Reshaping a minibinder for a SpaA-like domain

The target is a SpaA-like prealbumin fold domain-containing protein from the Parcubacteria group.

Target sequence: MVKTVTNDNGGNNTIPDFHLSVNNGVVVTPVTSGVSTPVAAGNYTVSETGVSGYQATFGGACNVSGEVTLAPGDDKTCTIENNDLPANITLTKIIMNDSGGLIIDPTLFTMRVDGVLVPTGGSHAVTSNASHFITEDSKVGYHLVSITGTGCPASTSTPVVLNEGQAITCTITNSDDGGGL

Starting binder: SNLSNEELKEKFKEKLAPHLEKFKKYLGGDKKKLNILRQIVYALFVNAKDFSKGLTDEKALEDAIKKVEEVLPEFDIDPKKVRKMIREVIKEVQ

Predicted complex (target, then binder):
Amino acid sequence: MVKTVTNDNGGNNTIPDFHLSVNNGVVVTPVTSGVSTPVAAGNYTVSETGVSGYQATFGGACNVSGEVTLAPGDDKTCTIENNDLPANITLTKIIMNDSGGLIIDPTLFTMRVDGVLVPTGGSHAVTSNASHFITEDSKVGYHLVSITGTGCPASTSTPVVLNEGQAITCTITNSDDGGGL
Amino acid sequence: SNLSNEELKEKFKEKLAPHLEKFKKYLGGDKKKLNILRQIVYALFVNAKDFSKGLTDEKALEDAIKKVEEVLPEFDIDPKKVRKMIREVIKEVQ
């Protein structure tokens, strides 16, 4: 069994973080990458546990479902690659006009993830396990009220760090200035 | 042969407007909450990149509705009623 881990979207897991086994429907046998493990002849399925947020691809002697058949005396090698999934941030703009403000079109407000423009309702892929910032450009007559949502930062100066494959939706709410400065 | 994405968005907005007006009763007549609801539906449903797919693909539709539903409790808006409204509007656009 030969395992690879590809971290091209900021993933930080390595080969030991994945727990490999082969299963003949009766016995689950732990295996180690690069180590031949003796098992009875039969039909085997490769499985892995321990980490989420990666896409698995099987190869070598295994079919695309991770299955292999062993006859007595066989020495077969399956390959498995885990490729990390990006994280995603979706932004929503809400405008409150409690003091007679006239802007009703949210597209007139510019929101950004790491400086990249994200329109309201738009999504932006980010690297996992790294700091990202949700910001907005200044708008005359309006101020930031809140940034909300599960997993979202509470301010434009607070970084957000997401796991592999994690997706969040953050709501950025502005209100018109109402004579309170 | 199909309407453009922009034409479908405008048709959806046209059909949505009377449904939003009827929805006001569930908000106690609160015009501010109604405007917030309209902004949420516009941002997360109408202006989504995959809007036209959401009109013909049930998985895409369900995913878009779930994004809307996640935001609504923050503003004290009933997600189940909004889901029903969106699906009724979708039937009128199709």

Every structure and binding change described here is a computer prediction, and none has been measured.

Q: Gly54, in the binder's third helix, makes no lasting contact with the target. What does Gly54Phe do?

A: The variant is a better predicted binder and becomes the current lead. Phe54 stays clear of the target too, but the binder's Lys67 now rests against target Thr90 and hydrogen-bonds to it and to Ser123. Any benefit is probably indirect, perhaps because replacing a flexible glycine steadies the helix.

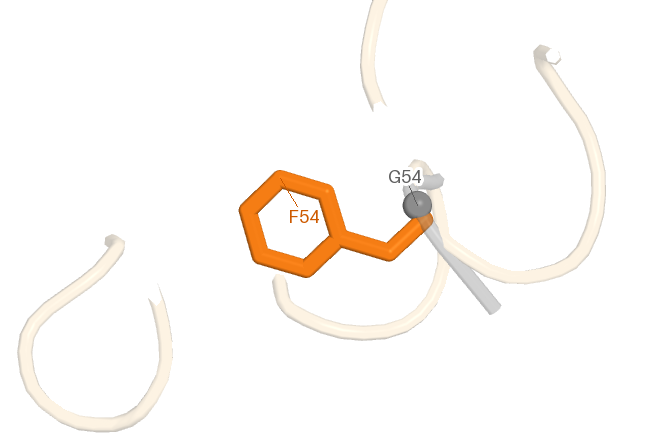
Gly54Phe, with the old side chain gray and the new one orange; target residues, blue in these close-ups, are too distant to appear. The close-ups each come from a single predicted structure, whose polar contacts are dashed; the description keeps to bonds found in a majority of the models.

Q: Gln39, in the second helix, lies against the target's Ile94, Ile95 and Pro106 and hydrogen-bonds to the Ile95 backbone. How does Gln39Tyr fare?

A: Predicted binding is far weaker, and the model cannot place the binder reliably. A rigid ring probably cannot reproduce the fit and backbone bond of a slim, flexible amide.

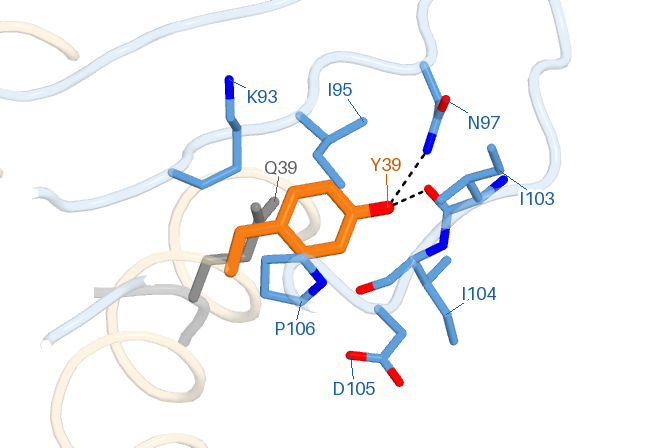
Gln39Tyr with the target's Ile95, Ile104 and Pro106.

Q: Leu44, in the second helix, only grazes target Thr92 and Gly121, while the binder's loop residues Lys49 and Asp76 have no regular contact. What comes of Leu44His/Lys49Glu/Asp76Gly?

A: This step comes out far ahead in the prediction, and all three substitutions are carried forward. His44 hydrogen-bonds to Thr92 and sits against Gly121, while the loop positions remain off the interface. The binder's Asn47 gains a bond to the target's Thr120 backbone and Val71 meets target Thr92, though Lys67 loses its bond to Thr90. A polar ring plausibly suits this threonine-rich surface, but its share of the gain is not isolated.

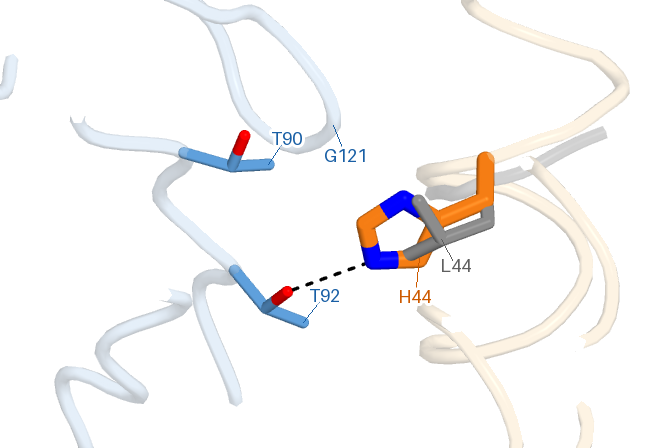
Leu44His beside target Thr90, Thr92 and Gly121.

Q: Asn47, in the second helix, has that backbone bond. In the fourth, Glu74 touches and hydrogen-bonds to target Thr148, and Phe75 covers target Ile94, Met96 and Thr171. What about Asn47Gln/Glu74Leu/Phe75Glu?

A: Predicted affinity is much lower. Gln47 touches target Thr107 instead, Leu74 meets Thr148 without a hydrogen bond, and Glu75 reaches only Ile94. The binder's Gln39 and Val71 also lose some packing. Lost hydrogen bonds and a charge on a greasy patch could both contribute.

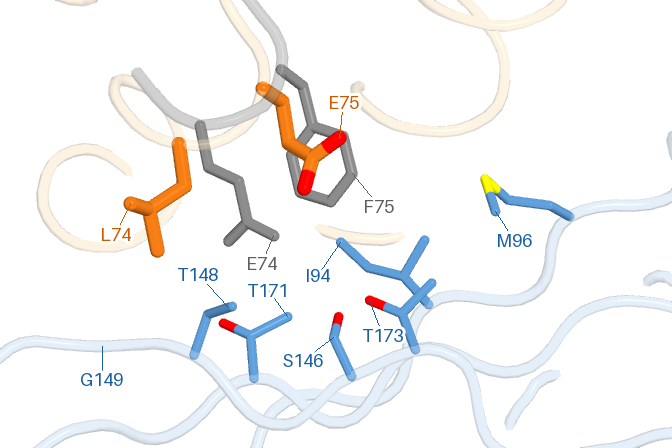
Glu74Leu/Phe75Glu near the target's Ile94, Met96, Thr148 and Thr171.

Q: Ile40, in the second helix, leans on target Ile94. In the fourth, Glu70 hydrogen-bonds to target Thr169, and Val71 contacts target Thr92 and Thr171. Where does Ile40Arg/Glu70Thr/Val71Thr land?

A: It lands far behind in the prediction, with no dependable bound arrangement. A long, charged arginine seems ill suited to Ile94, though either threonine may share the blame.

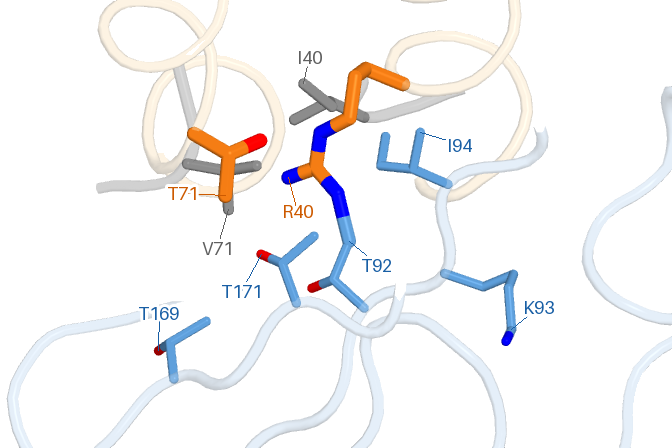
Ile40Arg/Val71Thr with target Thr92, Ile94, Thr169 and Thr171.

Q: What if Asn47, bonded to the target's Thr120 backbone, changes alone through Asn47Ile?

A: The result is a poorer predicted binder. Ile47 nestles against target Thr107 and Thr120 and the binder's Ala48 reaches target Gly121, but Gln39 leaves target Pro106. Isoleucine's side chain cannot hydrogen-bond, and the new packing apparently fails to offset the losses.

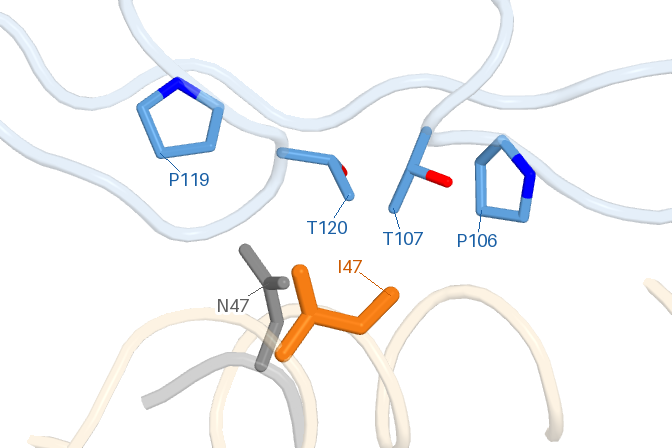
Asn47Ile next to the target's Thr107 and Thr120.

Q: His44 engages target Thr92 and Gly121, the fourth helix's Lys67 engages target Thr90 and Ser123, and Val71 meets target Thr92 and Thr171. What follows from His44Gln/Lys67Tyr/Val71Thr?

A: By the model, this variant is much less likely to bind. Tyr67 bonds to Thr92 and Thr171 and touches target Thr169, and the binder's Arg38 bonds to the target's Ile104 backbone. However, Gln44 and Thr71 make only glancing contact, and the binder's Ala43 and Glu70 lose target Thr120 and Thr169, respectively. The new bonds seem to come at the expense of the existing fit.

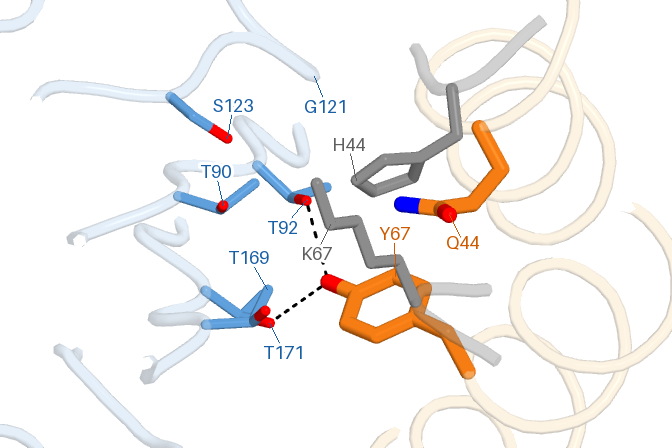
His44Gln/Lys67Tyr among target Thr90, Thr92, Ser123 and Thr171.

Q: Glu74 both touches and hydrogen-bonds to target Thr148. What is the effect of Glu74Asp?

A: Predicted affinity is essentially unchanged, and the current lead keeps Glu74. The shorter aspartate retains the bond without the packing, suggesting that the packing matters little.

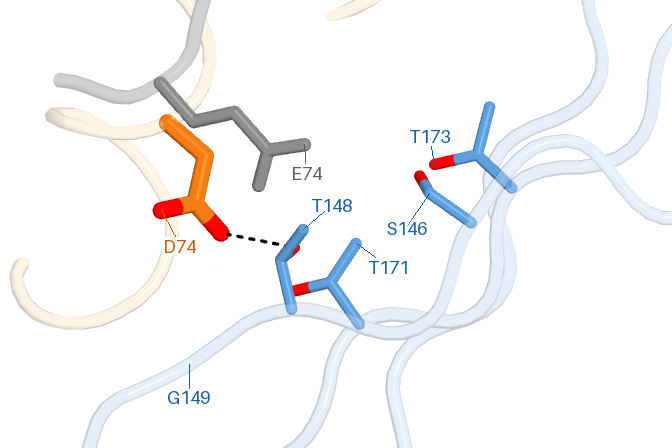
Glu74Asp beside the target's Thr148.

Q: Asn35, in the second helix, skims target Ile95, Gln39 bonds to that residue's backbone, and Glu74 bonds to target Thr148. How does Asn35His/Gln39Glu/Glu74Gln do?

A: Predicted binding is much weaker, and the binder's placement becomes uncertain. Glutamate has glutamine's shape but normally cannot donate a hydrogen bond, which makes Gln39Glu a suspect, although this step cannot single it out.

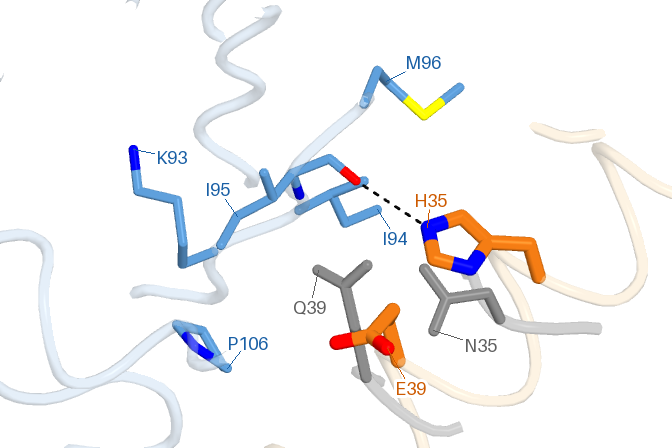
Asn35His/Gln39Glu near target Ile94, Ile95 and Pro106.

Q: Glu10, in the first helix, has no stable target contact, and Asn35 hardly reaches target Ile95. What happens with Glu10Arg/Asn35Phe?

A: Predicted affinity is higher, and both substitutions join the current lead. Phe35 settles against Ile104 in a target loop, while Arg10 stays off the interface. The hydrophobic pairing is a likely explanation, though neither change is tested alone. Asn47 loses its backbone bond, so that bond appears dispensable here.

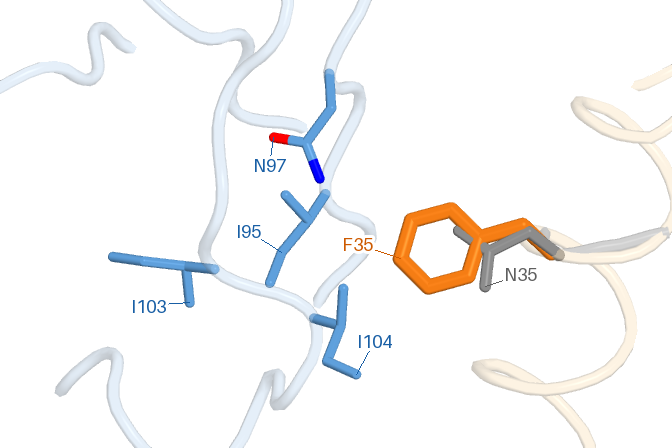
Asn35Phe with the target's Ile95 and Ile104.

Q: Along the second helix, Phe35 meets target Ile104, while Ile36 and Ile40 press on target Ile94. What does Phe35Trp/Ile36Leu/Ile40Val bring?

A: It comes out behind in the prediction. Trp35 spreads across target Ile95, Asn97 and Ile104, but Leu36 and Val40 only brush Ile94. Looser packing there may outweigh the broader ring, suggesting that shape matters as well as hydrophobicity.

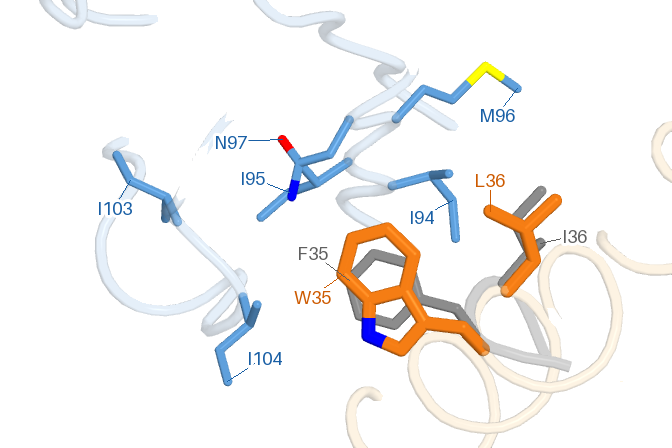
Phe35Trp/Ile36Leu near target Ile94, Ile95, Asn97 and Ile104.

Q: Ile36 rests on target Ile94, Asn47 now only grazes target Thr107 and Thr120, and Val71 contacts target Thr92 and Thr171. What of Ile36Met/Asn47Arg/Val71Thr?

A: This is a far poorer predicted binder, and the model settles on no convincing complex. Longer side chains may crowd the fit. Every step containing Val71Thr has fared badly in the prediction, but always alongside other substitutions.

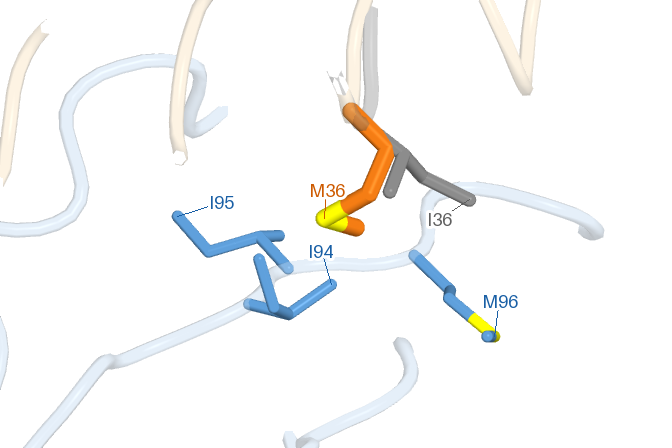
Ile36Met, laid onto the earlier design's pose, with target Ile94, Ile95 and Met96.

Q: Gln39 still touches target Ile94, Ile95 and Pro106 and holds its backbone bond. How does Gln39Phe compare?

A: The model finds binding much less likely and gives no trustworthy placement. Phenylalanine lacks tyrosine's hydroxyl yet fares similarly, pointing to ring bulk or the missing amide.

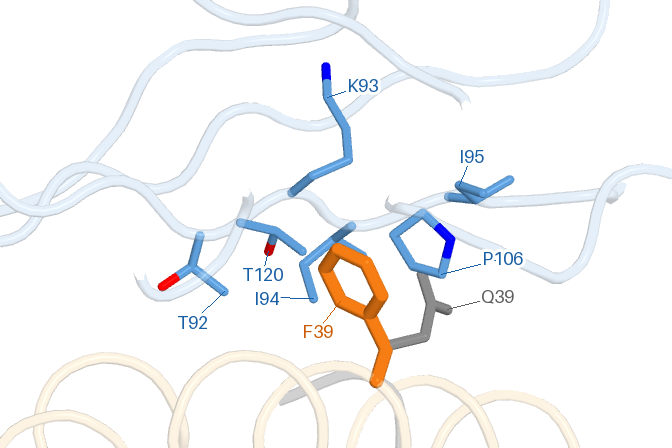
Gln39Phe, overlaid on the earlier design's pose, by the target's Ile94, Ile95 and Pro106.

Q: Phe35 contacts target Ile104, and Glu74 bonds to target Thr148. What results from Phe35Ile/Glu74Tyr?

A: Predicted affinity is far lower. Ile35 loses touch with the target, Tyr74 lies on target Thr148 and Gly149 without the bond, and the binder's Phe75 slips off target Met96. Shorter reach at one site and extra bulk at the other may both hurt.

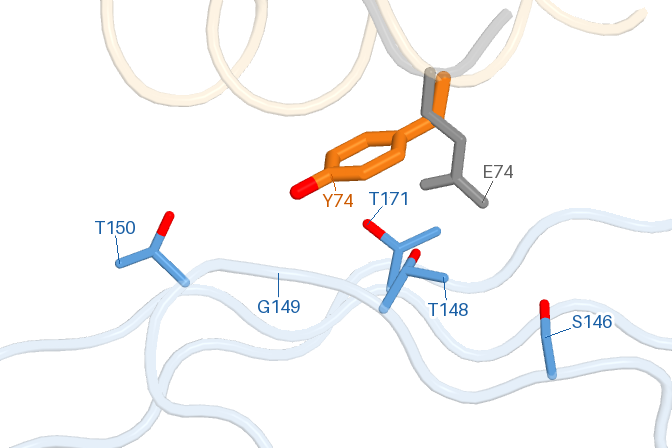
Glu74Tyr beside target Thr148 and Gly149.

Q: Lys32, in the second helix, touches target Met96 and forms a salt bridge with target Asp98. Val71 meets target Thr92 and Thr171, and Glu74 bonds to target Thr148. What does Lys32Phe/Val71Glu/Glu74Ser do?

A: It falls far behind in the prediction, leaving the bound geometry unresolved. Phenylalanine cannot form the salt bridge, glutamate puts a charge into a packed site, and serine may be too short for Thr148. Any of these could be responsible.

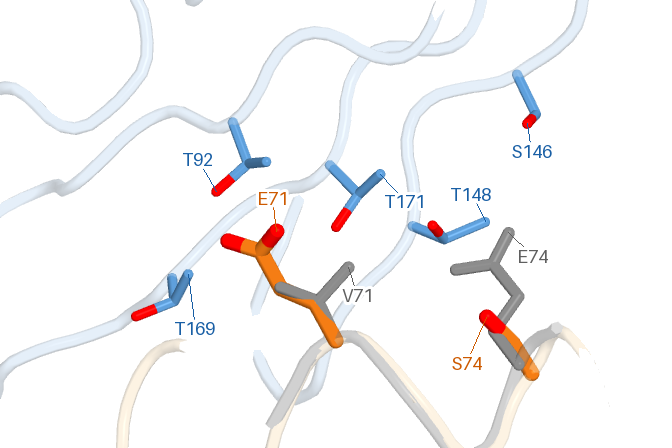
Val71Glu/Glu74Ser, superimposed on the earlier design's pose, with target Thr92, Thr148 and Thr171.

The best design overall carries Glu10Arg/Asn35Phe/Leu44His/Lys49Glu/Gly54Phe/Asp76Gly. It is a far better predicted binder than the start, and its interface is modelled with confidence.

Final binder: SNLSNEELKRKFKEKLAPHLEKFKKYLGGDKKKLFILRQIVYAHFVNAEDFSKFLTDEKALEDAIKKVEEVLPEFGIDPKKVRKMIREVIKEVQ

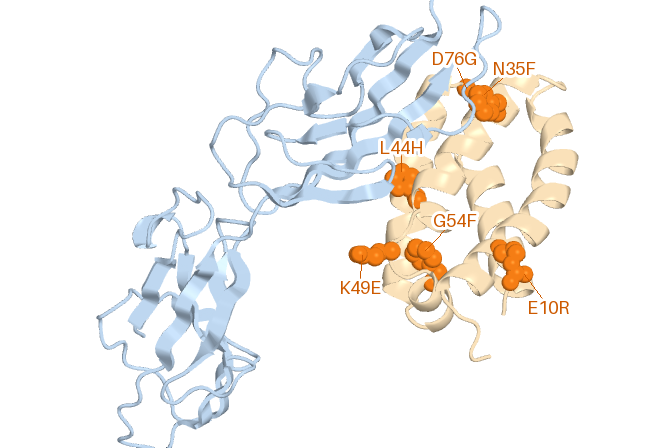
The final complex, with the target pale blue, the binder pale orange and side chains that differ from the start as orange spheres.

The predictions favor a binder whose second and fourth helices lay a close-fitting hydrophobic patch on the target's strands. The binder's Ile36, Ile40 and Phe75 gather around target Ile94, with Val71 against target Thr92 and Thr171, a small Ala43 against target Thr120, and an aromatic Phe35 reaching target Ile104. The clearest preference is for glutamine at binder position 39, bonded to the target's Ile95 backbone.

Around that patch, the favored design pairs polar side chains with polar target residues: His44 with Thr92, Lys67 with Ser123, Glu70 with Thr169, and Lys32 with Asp98. Either glutamate or aspartate serves at binder position 74, facing target Thr148.

The predictions argue most directly against aromatic rings at binder position 39 and, less strongly, isoleucine at 47. Combined substitutions also caution against charges at 40, 71 or 75, threonine at 71, bulky replacements at 74, and looser packing around the target's Ile94.